User: The target is a bacterial RNA-binding protein: MNECDMRVGSIVLSTQGRDKGNYFLVVAVEKGFVYLADGGMRKLSQPKKKNVRHVSDSGKVVDAIAVKLLAKQKVFDSEVKSALRQFQQESGE

The starting binder is a nanobody: QVQLVESGGGLVQAGGSLRLSCAASGFTISGYSMAWYRQAPGKEREWVAAISSDGSTIKYADSVKGRFTISRDNAKNTVYLQMNSLKPEDTAVYYCYVNSRGEYWGQGTQVTVSA

In silico complex, binder last:
């Protein structure tokens, strides 16, 4: 019901399924769905497609990665992993 | 309905300058990273420049570094591409791009650089 602006480069929380409670980076968006990676178990080469209703927007966008993704440039799994680790340390979670 | 409309293209001599504008409607650009792409005749669309939501992170394709400047004016809901020292190889249709609940492209503006 509430519009949640899922953007390329957003950090989101999974709210459903086996990965519930894990944070991911949005690497692509299509109508009603997001493609997620964490640079670890869910690598950029095999992102997980999830319904937008099954994720919650953290409000954080990783600008450096967002710009690279819009440029369709290579992003490394280590960049994603580091960004998620930094976000979780900053949020105290 | 997200809409992007490019303007400012035209015919210019090599060494000249043009400023492209991308006016957005149906959303506010202030929360989104934005990009410029171009497509020359017979070639694939290629990325030119990108700018983060607050303008703090900017990247350019190697072929345009030092000559092109991307900027944004969030109050006018518009992204710009200042193109200096233009070369014939910059001849292309220039497109504005955003991924906001999907991929959106403008209709493009033609830039032609004559020798």
């Amino acid at each position: 019901m509430n519009e949640c602006d899922m953007r390329v480069g957003s950090i989101v929380l999974s709210t459903q399924g086996r990965d519930k409670g894990n944070y991911f980076l949005v690497v692509a968006v299509e109508k009603g769905f997001v493609y997620l990676a964490d640079g670890g178990m869910r690598k950029l080469s095999q992102p997980k497609k999830k319904n937008v209703r099954h994720v919650s927007d953290s409000g954080k966008v990783v600008d450096a990665i967002a710009v690279k993704l819009l440029a369709k440039q290579k992003v490394f799994d280590s960049e994603v992993k580091s960004a998620l680790r930094q976000f979780q340390q900053e949020s105290g979670e | 309905q997200v809409q992007l409309v490019e303007s400012g293209g035209g015919l210019v001599q090599a060494g000249g300058s043009l400023r492209l504008s991308c006016a957005a409607s149906g959303f506010t650009i202030s929360g989104y990273s934005m990009a410029w792409y171009r497509q020359a005749p017979g070639k694939e669309r290629e990325w030119v420049a990108a700018i983060s939501s607050d303008g703090s992170t900017i990247k350019y394709a190697d072929s345009v570094k030092g000559r092109f400047t991307i900027s944004r004016d969030n109050a006018k809901n518009t992204v710009y591409l200042q193109m200096n020292s233009l070369k014939p190889e910059d001849t292309a249709v220039y497109y504005c791009y955003v991924n906001s609940r999907g991929e959106y492209w403008g209709q493009g503006t033609q830039v032609t650089v004559s020798a």

Where do they meet?

Advisor: Every structure and binding effect here is computed rather than measured. Numbering runs sequentially along each chain, not by an antibody scheme.

The nanobody's CDR2 lies against a target helix at Asp63, Val67 and Lys68. Framework residues Tyr37 and Trp47, with Tyr97 and Glu103 of CDR3, cover the target from Leu70 to Gln73. CDR1 and CDR3 also reach a target loop bearing Asp5, Arg7 and Val8.

User: Consider S52L/K59N/R101E in the binder. Does it raise, lower, or preserve binding?

Advisor: It lowers predicted binding sharply. Originally, Ser52 rests on target Asp63, Lys59 lies along target Val67 and Lys68, and Arg101 forms a salt bridge with target Asp5. The variant cannot be placed reliably, so its contacts are unknown. Glutamate may repel Asp5, but any of the three edits could be responsible.

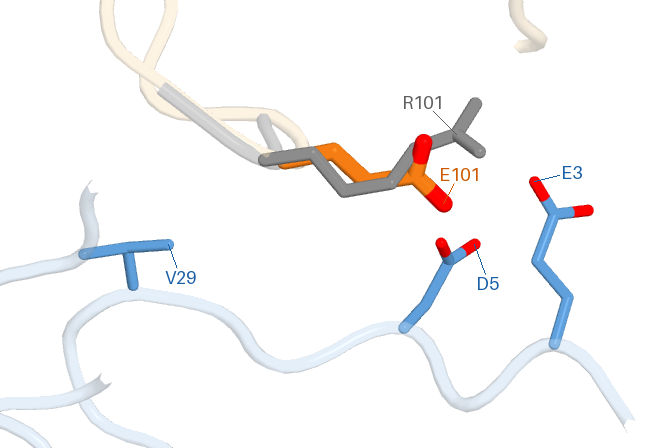
R101E laid onto the earlier pose, with the old side chain gray, the new one orange, and target Glu3, Asp5 and Val29 blue. In every panel, a dashed line is a polar contact in that particular model; the description keeps to bonds found in a majority of the models.

User: Would I51Y outcompete the incumbent, our best design so far?

Advisor: No, it is predicted to lose badly. Both side chains only graze target Val67, and binder Ser53 even gains hydrogen bonds to target Asp63. The contacts don't explain the loss.

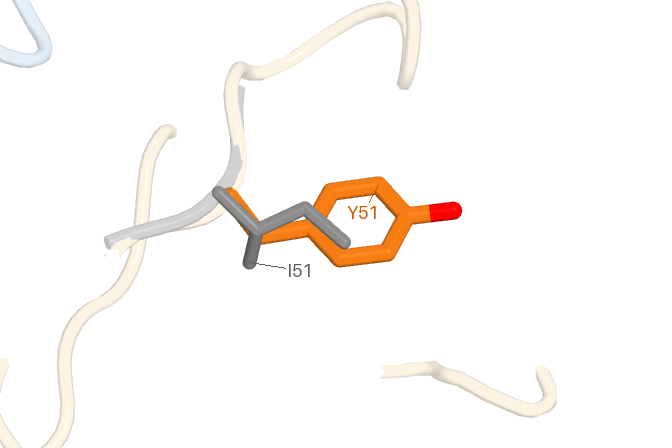
I51Y, with no target residue near enough to draw.

User: Is S33A/D54S something I'd regret ordering?

Advisor: No, predicted binding improves, making it the incumbent. Ser33 only skims the target helix, whereas Ala33 settles against its Leu70. Ser54 removes a negative charge beside target Asp63, which binder Thr57 now contacts. Better nonpolar packing and less repulsion may both contribute.

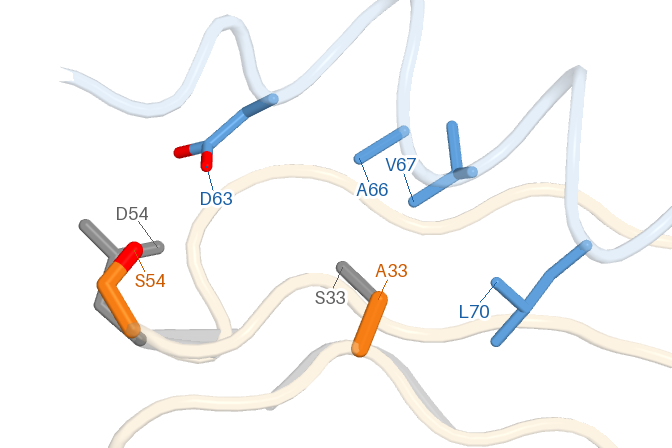
S33A/D54S with target Asp63, Ala66, Val67 and Leu70.

User: Compare G31F/A50V/E103D with the incumbent: which binds more tightly?

Advisor: Neither; the predictions are about equal, so the incumbent stays. Phe31 keeps the backbone hydrogen bond to target Arg7, and Val50 adds packing against target Val67 and Leu70. The shorter Asp103 loses the salt bridge to target Lys72, so gains and losses may cancel.

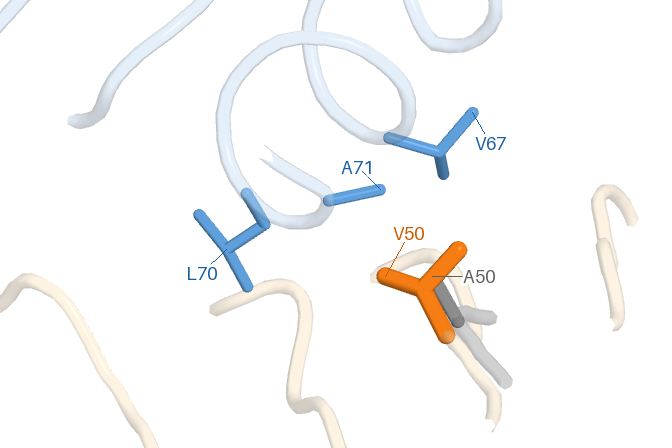
A50V with target Val67, Leu70 and Ala71.

User: What does S52A/T57N/I58T do to binding?

Advisor: It preserves predicted binding and is not carried forward. Ala52 meets target Asp63 as serine does, Asn57 gives up target Val67, and position 58 stays out of contact. A new hydrogen bond from binder Ser54 to Asp63 may compensate.

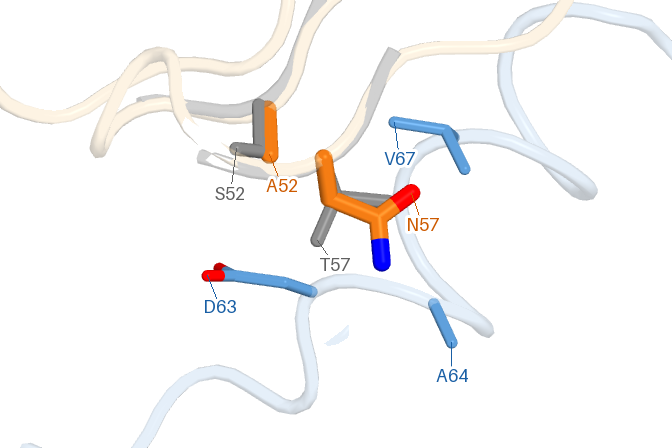
T57N and S52A with target Asp63, Ala64 and Val67.

User: Would S53F outcompete the incumbent?

Advisor: No, it is expected to lose. Ser53 hardly reaches target Asp63, while the ring covers both that residue and target Val61. Binder Thr57 loses its contact with Asp63, suggesting that the added bulk disturbs the loop's fit.

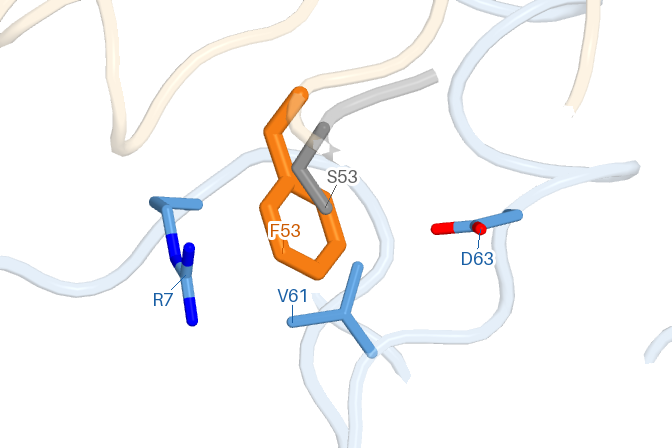
S53F with target Arg7, Val61 and Asp63.

User: Would I regret ordering M34D/S56I?

Advisor: Probably; modelled binding gets worse. Position 34 still only brushes target Leu70, and Ile56 loses a faint contact with target Asp63. That explains little, though Met34 usually points into a nanobody's core, where a charge could be disruptive.

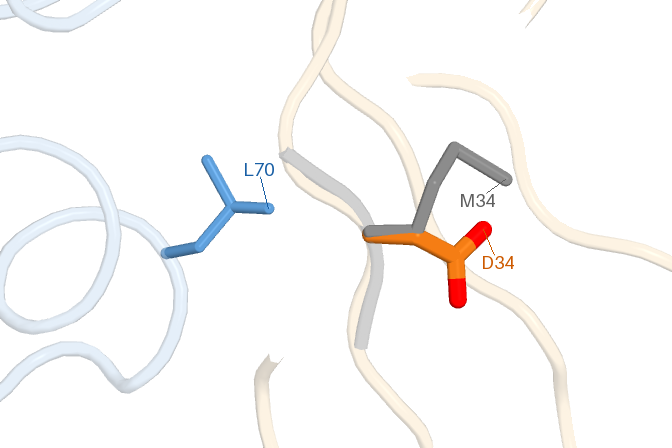
M34D with target Leu70.

User: Which binds more tightly, Y97Q/N99L or the incumbent?

Advisor: The incumbent, by a wide predicted margin. Gln97 gives up the tyrosine's packing against target Leu70, while position 99 shifts from target Val8 to Leu70. Binder Glu103 also loses its salt bridge to target Lys72. Losing the ring may matter, but this variant doesn't isolate it.

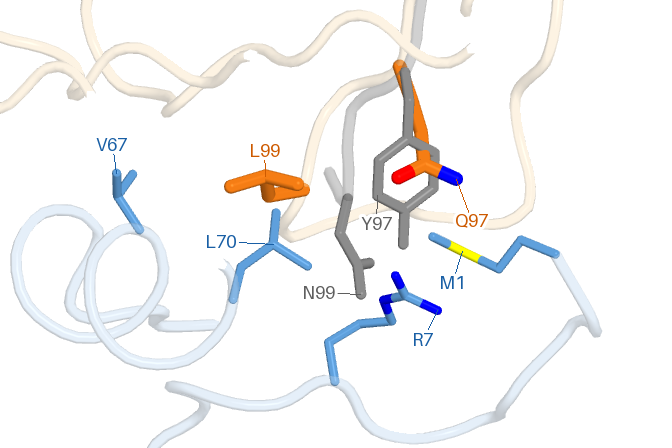
Y97Q/N99L, with the old binder laid onto the new pose, beside target Met1, Arg7, Val67 and Leu70.

User: Consider A33L. Does binding rise, fall, or hold?

Advisor: It falls steeply in the prediction. Ala33 fits against target Leu70, but with leucine no dependable pose emerges. The likely reading is that this spot only has room for a small side chain.

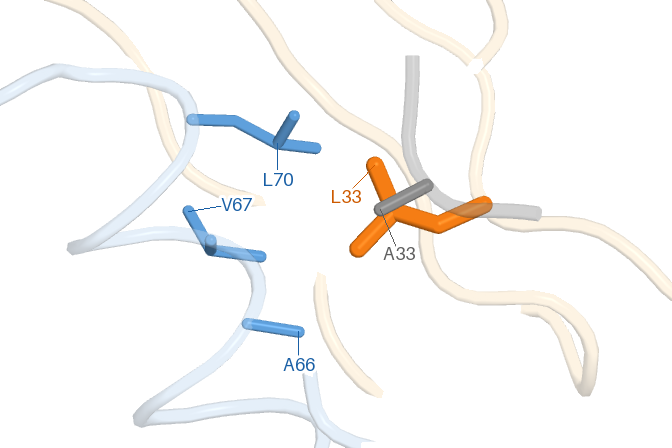
A33L with target Ala66, Val67 and Leu70.

User: Would G31A/Y97E beat the incumbent?

Advisor: No, it is predicted to fall far behind. Ala31 keeps the backbone bond to target Arg7, but Glu97 scarcely reaches target Leu70, and binder Glu103 again loses target Lys72. New contacts with target Cys4 don't make up the difference. A carboxylate is plausibly a poor substitute for a ring against leucine.

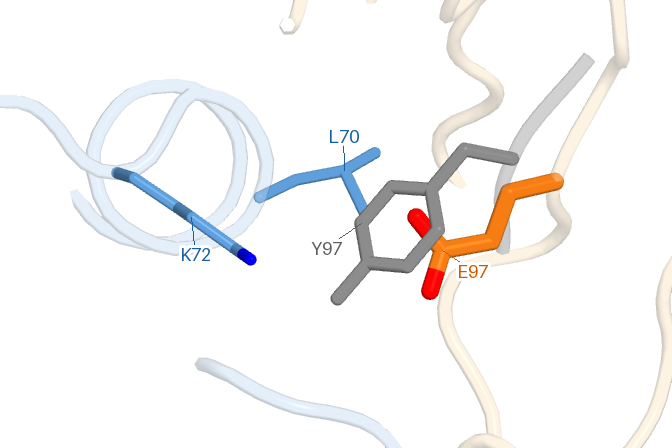
Y97E with target Leu70 and Lys72.

User: Is Y32R an order I'd regret?

Advisor: No, it improves computed binding and becomes the incumbent. Arg32 keeps the tyrosine's packing against target Arg7 and adds a salt bridge to target Asp5. Binder Tyr37 also gains contacts with target Ala71 and Lys72. A long side chain tipped with hydrogen-bond donors seems to suit the polar loop around Asp5.

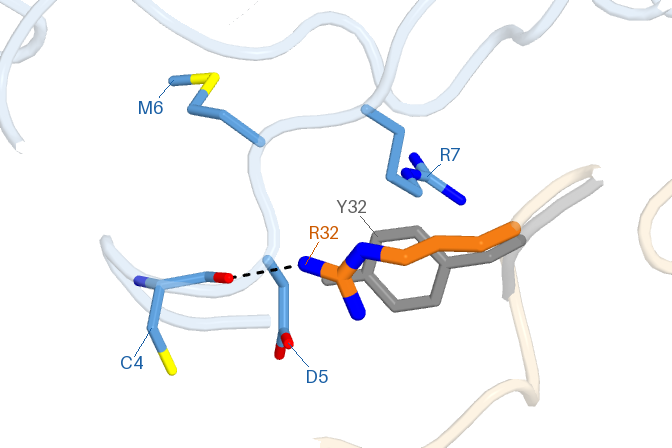
Y32R with target Cys4, Asp5, Met6 and Arg7.

User: Compare G31P/S54T/S100I with the incumbent: which binds more tightly?

Advisor: The variant, according to the prediction, so it takes over. Pro31 only skims target Arg7, as glycine does, while Thr54 and Ile100 lose marginal contacts with target Asp63 and Val29. Binder Arg32 trades its salt bridge for a hydrogen bond to the backbone of target Met6. The contacts offer no clear explanation; proline and the branched residues might help by stiffening the loops.

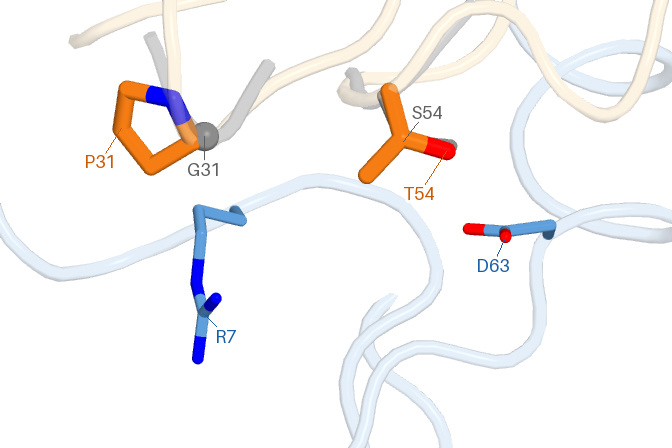
G31P and S54T with target Arg7 and Asp63.

User: Does I51Y/T57F/R101K raise, lower, or preserve binding?

Advisor: It lowers predicted binding greatly. Phe57 adds contact with target Ala64. The incumbent's Arg101 lies against target Glu3 and Lys31, and lysine swaps Glu3 for Cys4. Binder Ala50, Lys59 and Asn99 lose contacts with target Val67, Lys68 and Val29, respectively. I51Y is a suspect, given its earlier result alone.

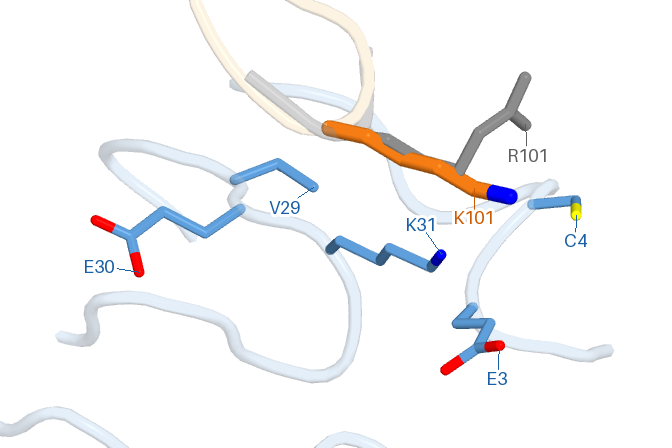
R101K with target Glu3, Cys4, Val29, Glu30 and Lys31.

User: Would Y97F/G102W outcompete the incumbent?

Advisor: No, it is expected to lose heavily. Phe97 retains the packing against target Leu70. Gly102 forms a backbone-to-backbone hydrogen bond with target Val29, whereas Trp102 leans on target Lys31 instead, and binder Arg32 loses target Met6. Glycine may permit a close approach that tryptophan blocks, although the missing tyrosine hydroxyl could also count.

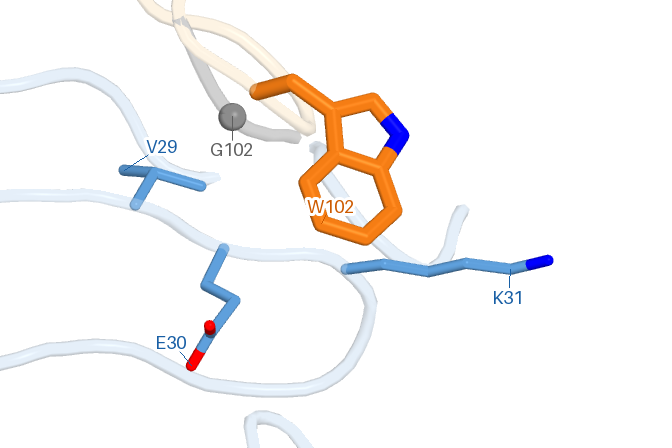
G102W with target Val29, Glu30 and Lys31.

User: Would I regret S56G/T57V?

Advisor: Not really; predicted binding is about unchanged, and the incumbent stays. Gly56 loses only a glancing contact with target Asp63. Val57 matches threonine's shape and its contacts with target Asp63 and Val67, suggesting that the hydroxyl is dispensable.

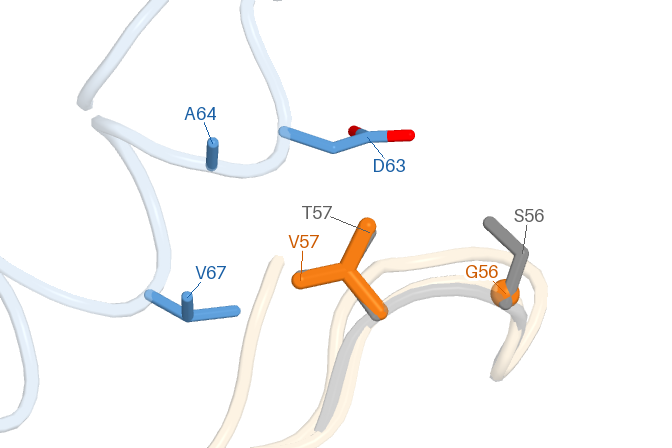
S56G/T57V with target Asp63, Ala64 and Val67.

User: Between N99W/G102S and the incumbent, which is tighter?

Advisor: The incumbent, as modelled. Trp99 keeps asparagine's contacts with target Val8 and Val29 and adds Ala28. Ser102 loses glycine's backbone bond to Val29, and binder Arg32 switches from target Met6 back to Asp5. Either added bulk at 99 or the loss of glycine could be the cause.

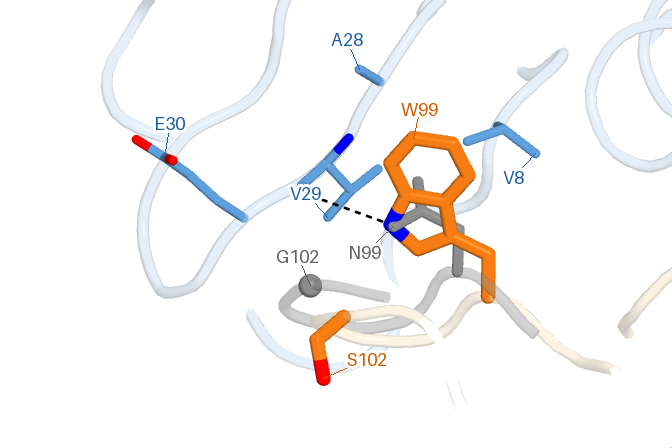
N99W/G102S with target Val8, Ala28, Val29 and Glu30.

User: Consider N99I. What happens to binding?

Advisor: It holds in the prediction, leaving the incumbent in place. Ile99 keeps target Val8 and adds Leu70, but binder positions 99 and 102 both lose their hydrogen bonds to target Val29. Nonpolar packing apparently can offset those bonds.

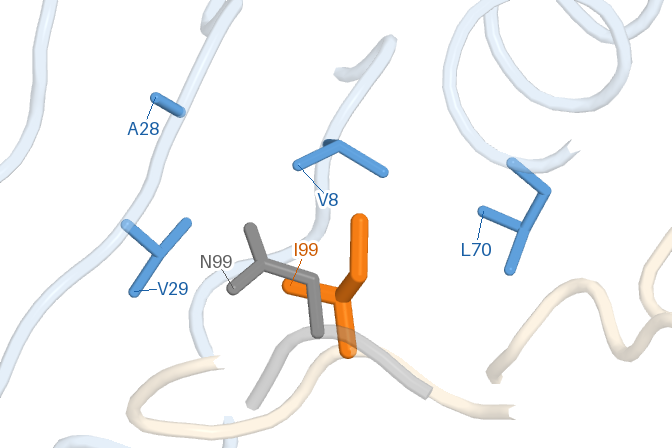
N99I with target Val8, Ala28, Val29 and Leu70.

User: Would I51V/N99F win out over the incumbent?

Advisor: No, its predicted binding is far weaker. Val51, like isoleucine, only grazes target Val67. Phe99 spreads over target Val8, Ala28 and Val29 without asparagine's hydrogen bond, while binder Ala33 and Ala50 lose their packing against the target helix. The ring may wedge the surfaces apart, though I51V could contribute.

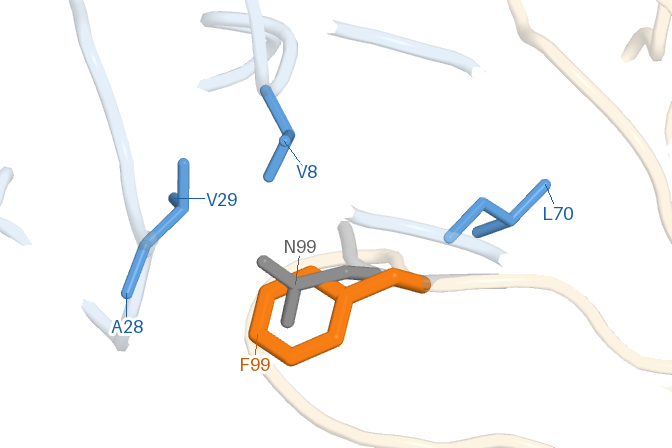
N99F with target Val8, Ala28, Val29 and Leu70.

User: Is I51L/K59R/R101M something I'd regret ordering?

Advisor: Probably; computed binding worsens. Leu51 remains marginal to the interface. Arg59 still lies along target Val67 and Lys68 but brings its positive charge near that lysine, which may repel it. Met101 exchanges target Glu3 for Cys4, and binder Arg32 loses target Met6. No single edit can be blamed.

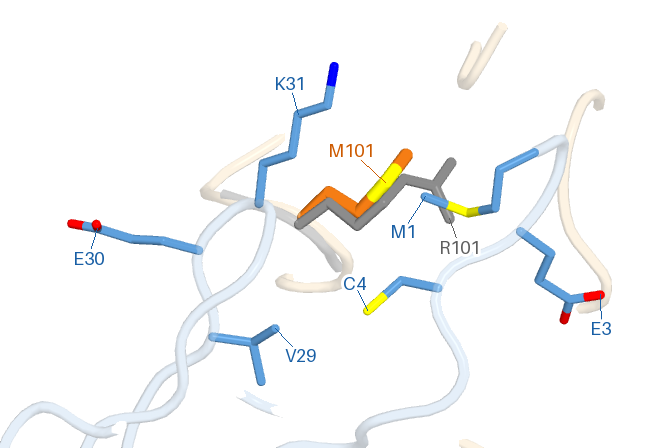
R101M with target Met1, Glu3, Cys4, Val29, Glu30 and Lys31.

User: Which design comes out best overall?

Advisor: The one carrying G31P/Y32R/S33A/D54T/S100I, which has a confidently modelled interface and is predicted to bind far better than the start: QVQLVESGGGLVQAGGSLRLSCAASGFTISPRAMAWYRQAPGKEREWVAAISSTGSTIKYADSVKGRFTISRDNAKNTVYLQMNSLKPEDTAVYYCYVNIRGEYWGQGTQVTVSA

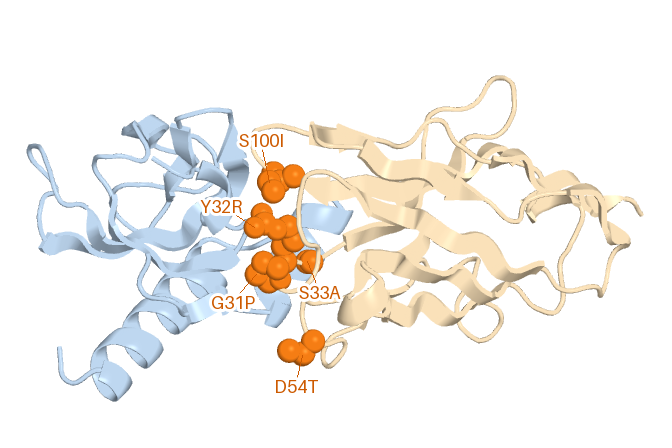
The final complex, with the target pale blue, the binder pale orange, and side chains that differ from the start as orange spheres.

User: What does this target want from a binder?

Advisor: The predictions favor close packing around target Val67 and Leu70: a small Ala33, alanine or valine at 50, a modest side chain at 57, and the ring of Tyr97. Binder Tyr37 and Trp47 cover the helix's end, Lys59 lies along it, and Glu103 pairs with target Lys72. Near target Asp63, small neutral residues are favored.

Along the target's Cys4 to Arg7 loop, the models prefer Arg32, which donates hydrogen bonds to the backbone. Binder Asn99 and Gly102 bond to the backbone of target Val29, though isoleucine serves about as well at 99, and Arg101 rests against target Glu3 and Lys31.

The predictions argue against bulk at binder positions 33, 51 and 53. Less certainly, since the edits come in combinations, they discourage acids at 34, 54 and 101, glutamine or glutamate at 97, aromatic rings at 99, and replacing Gly102.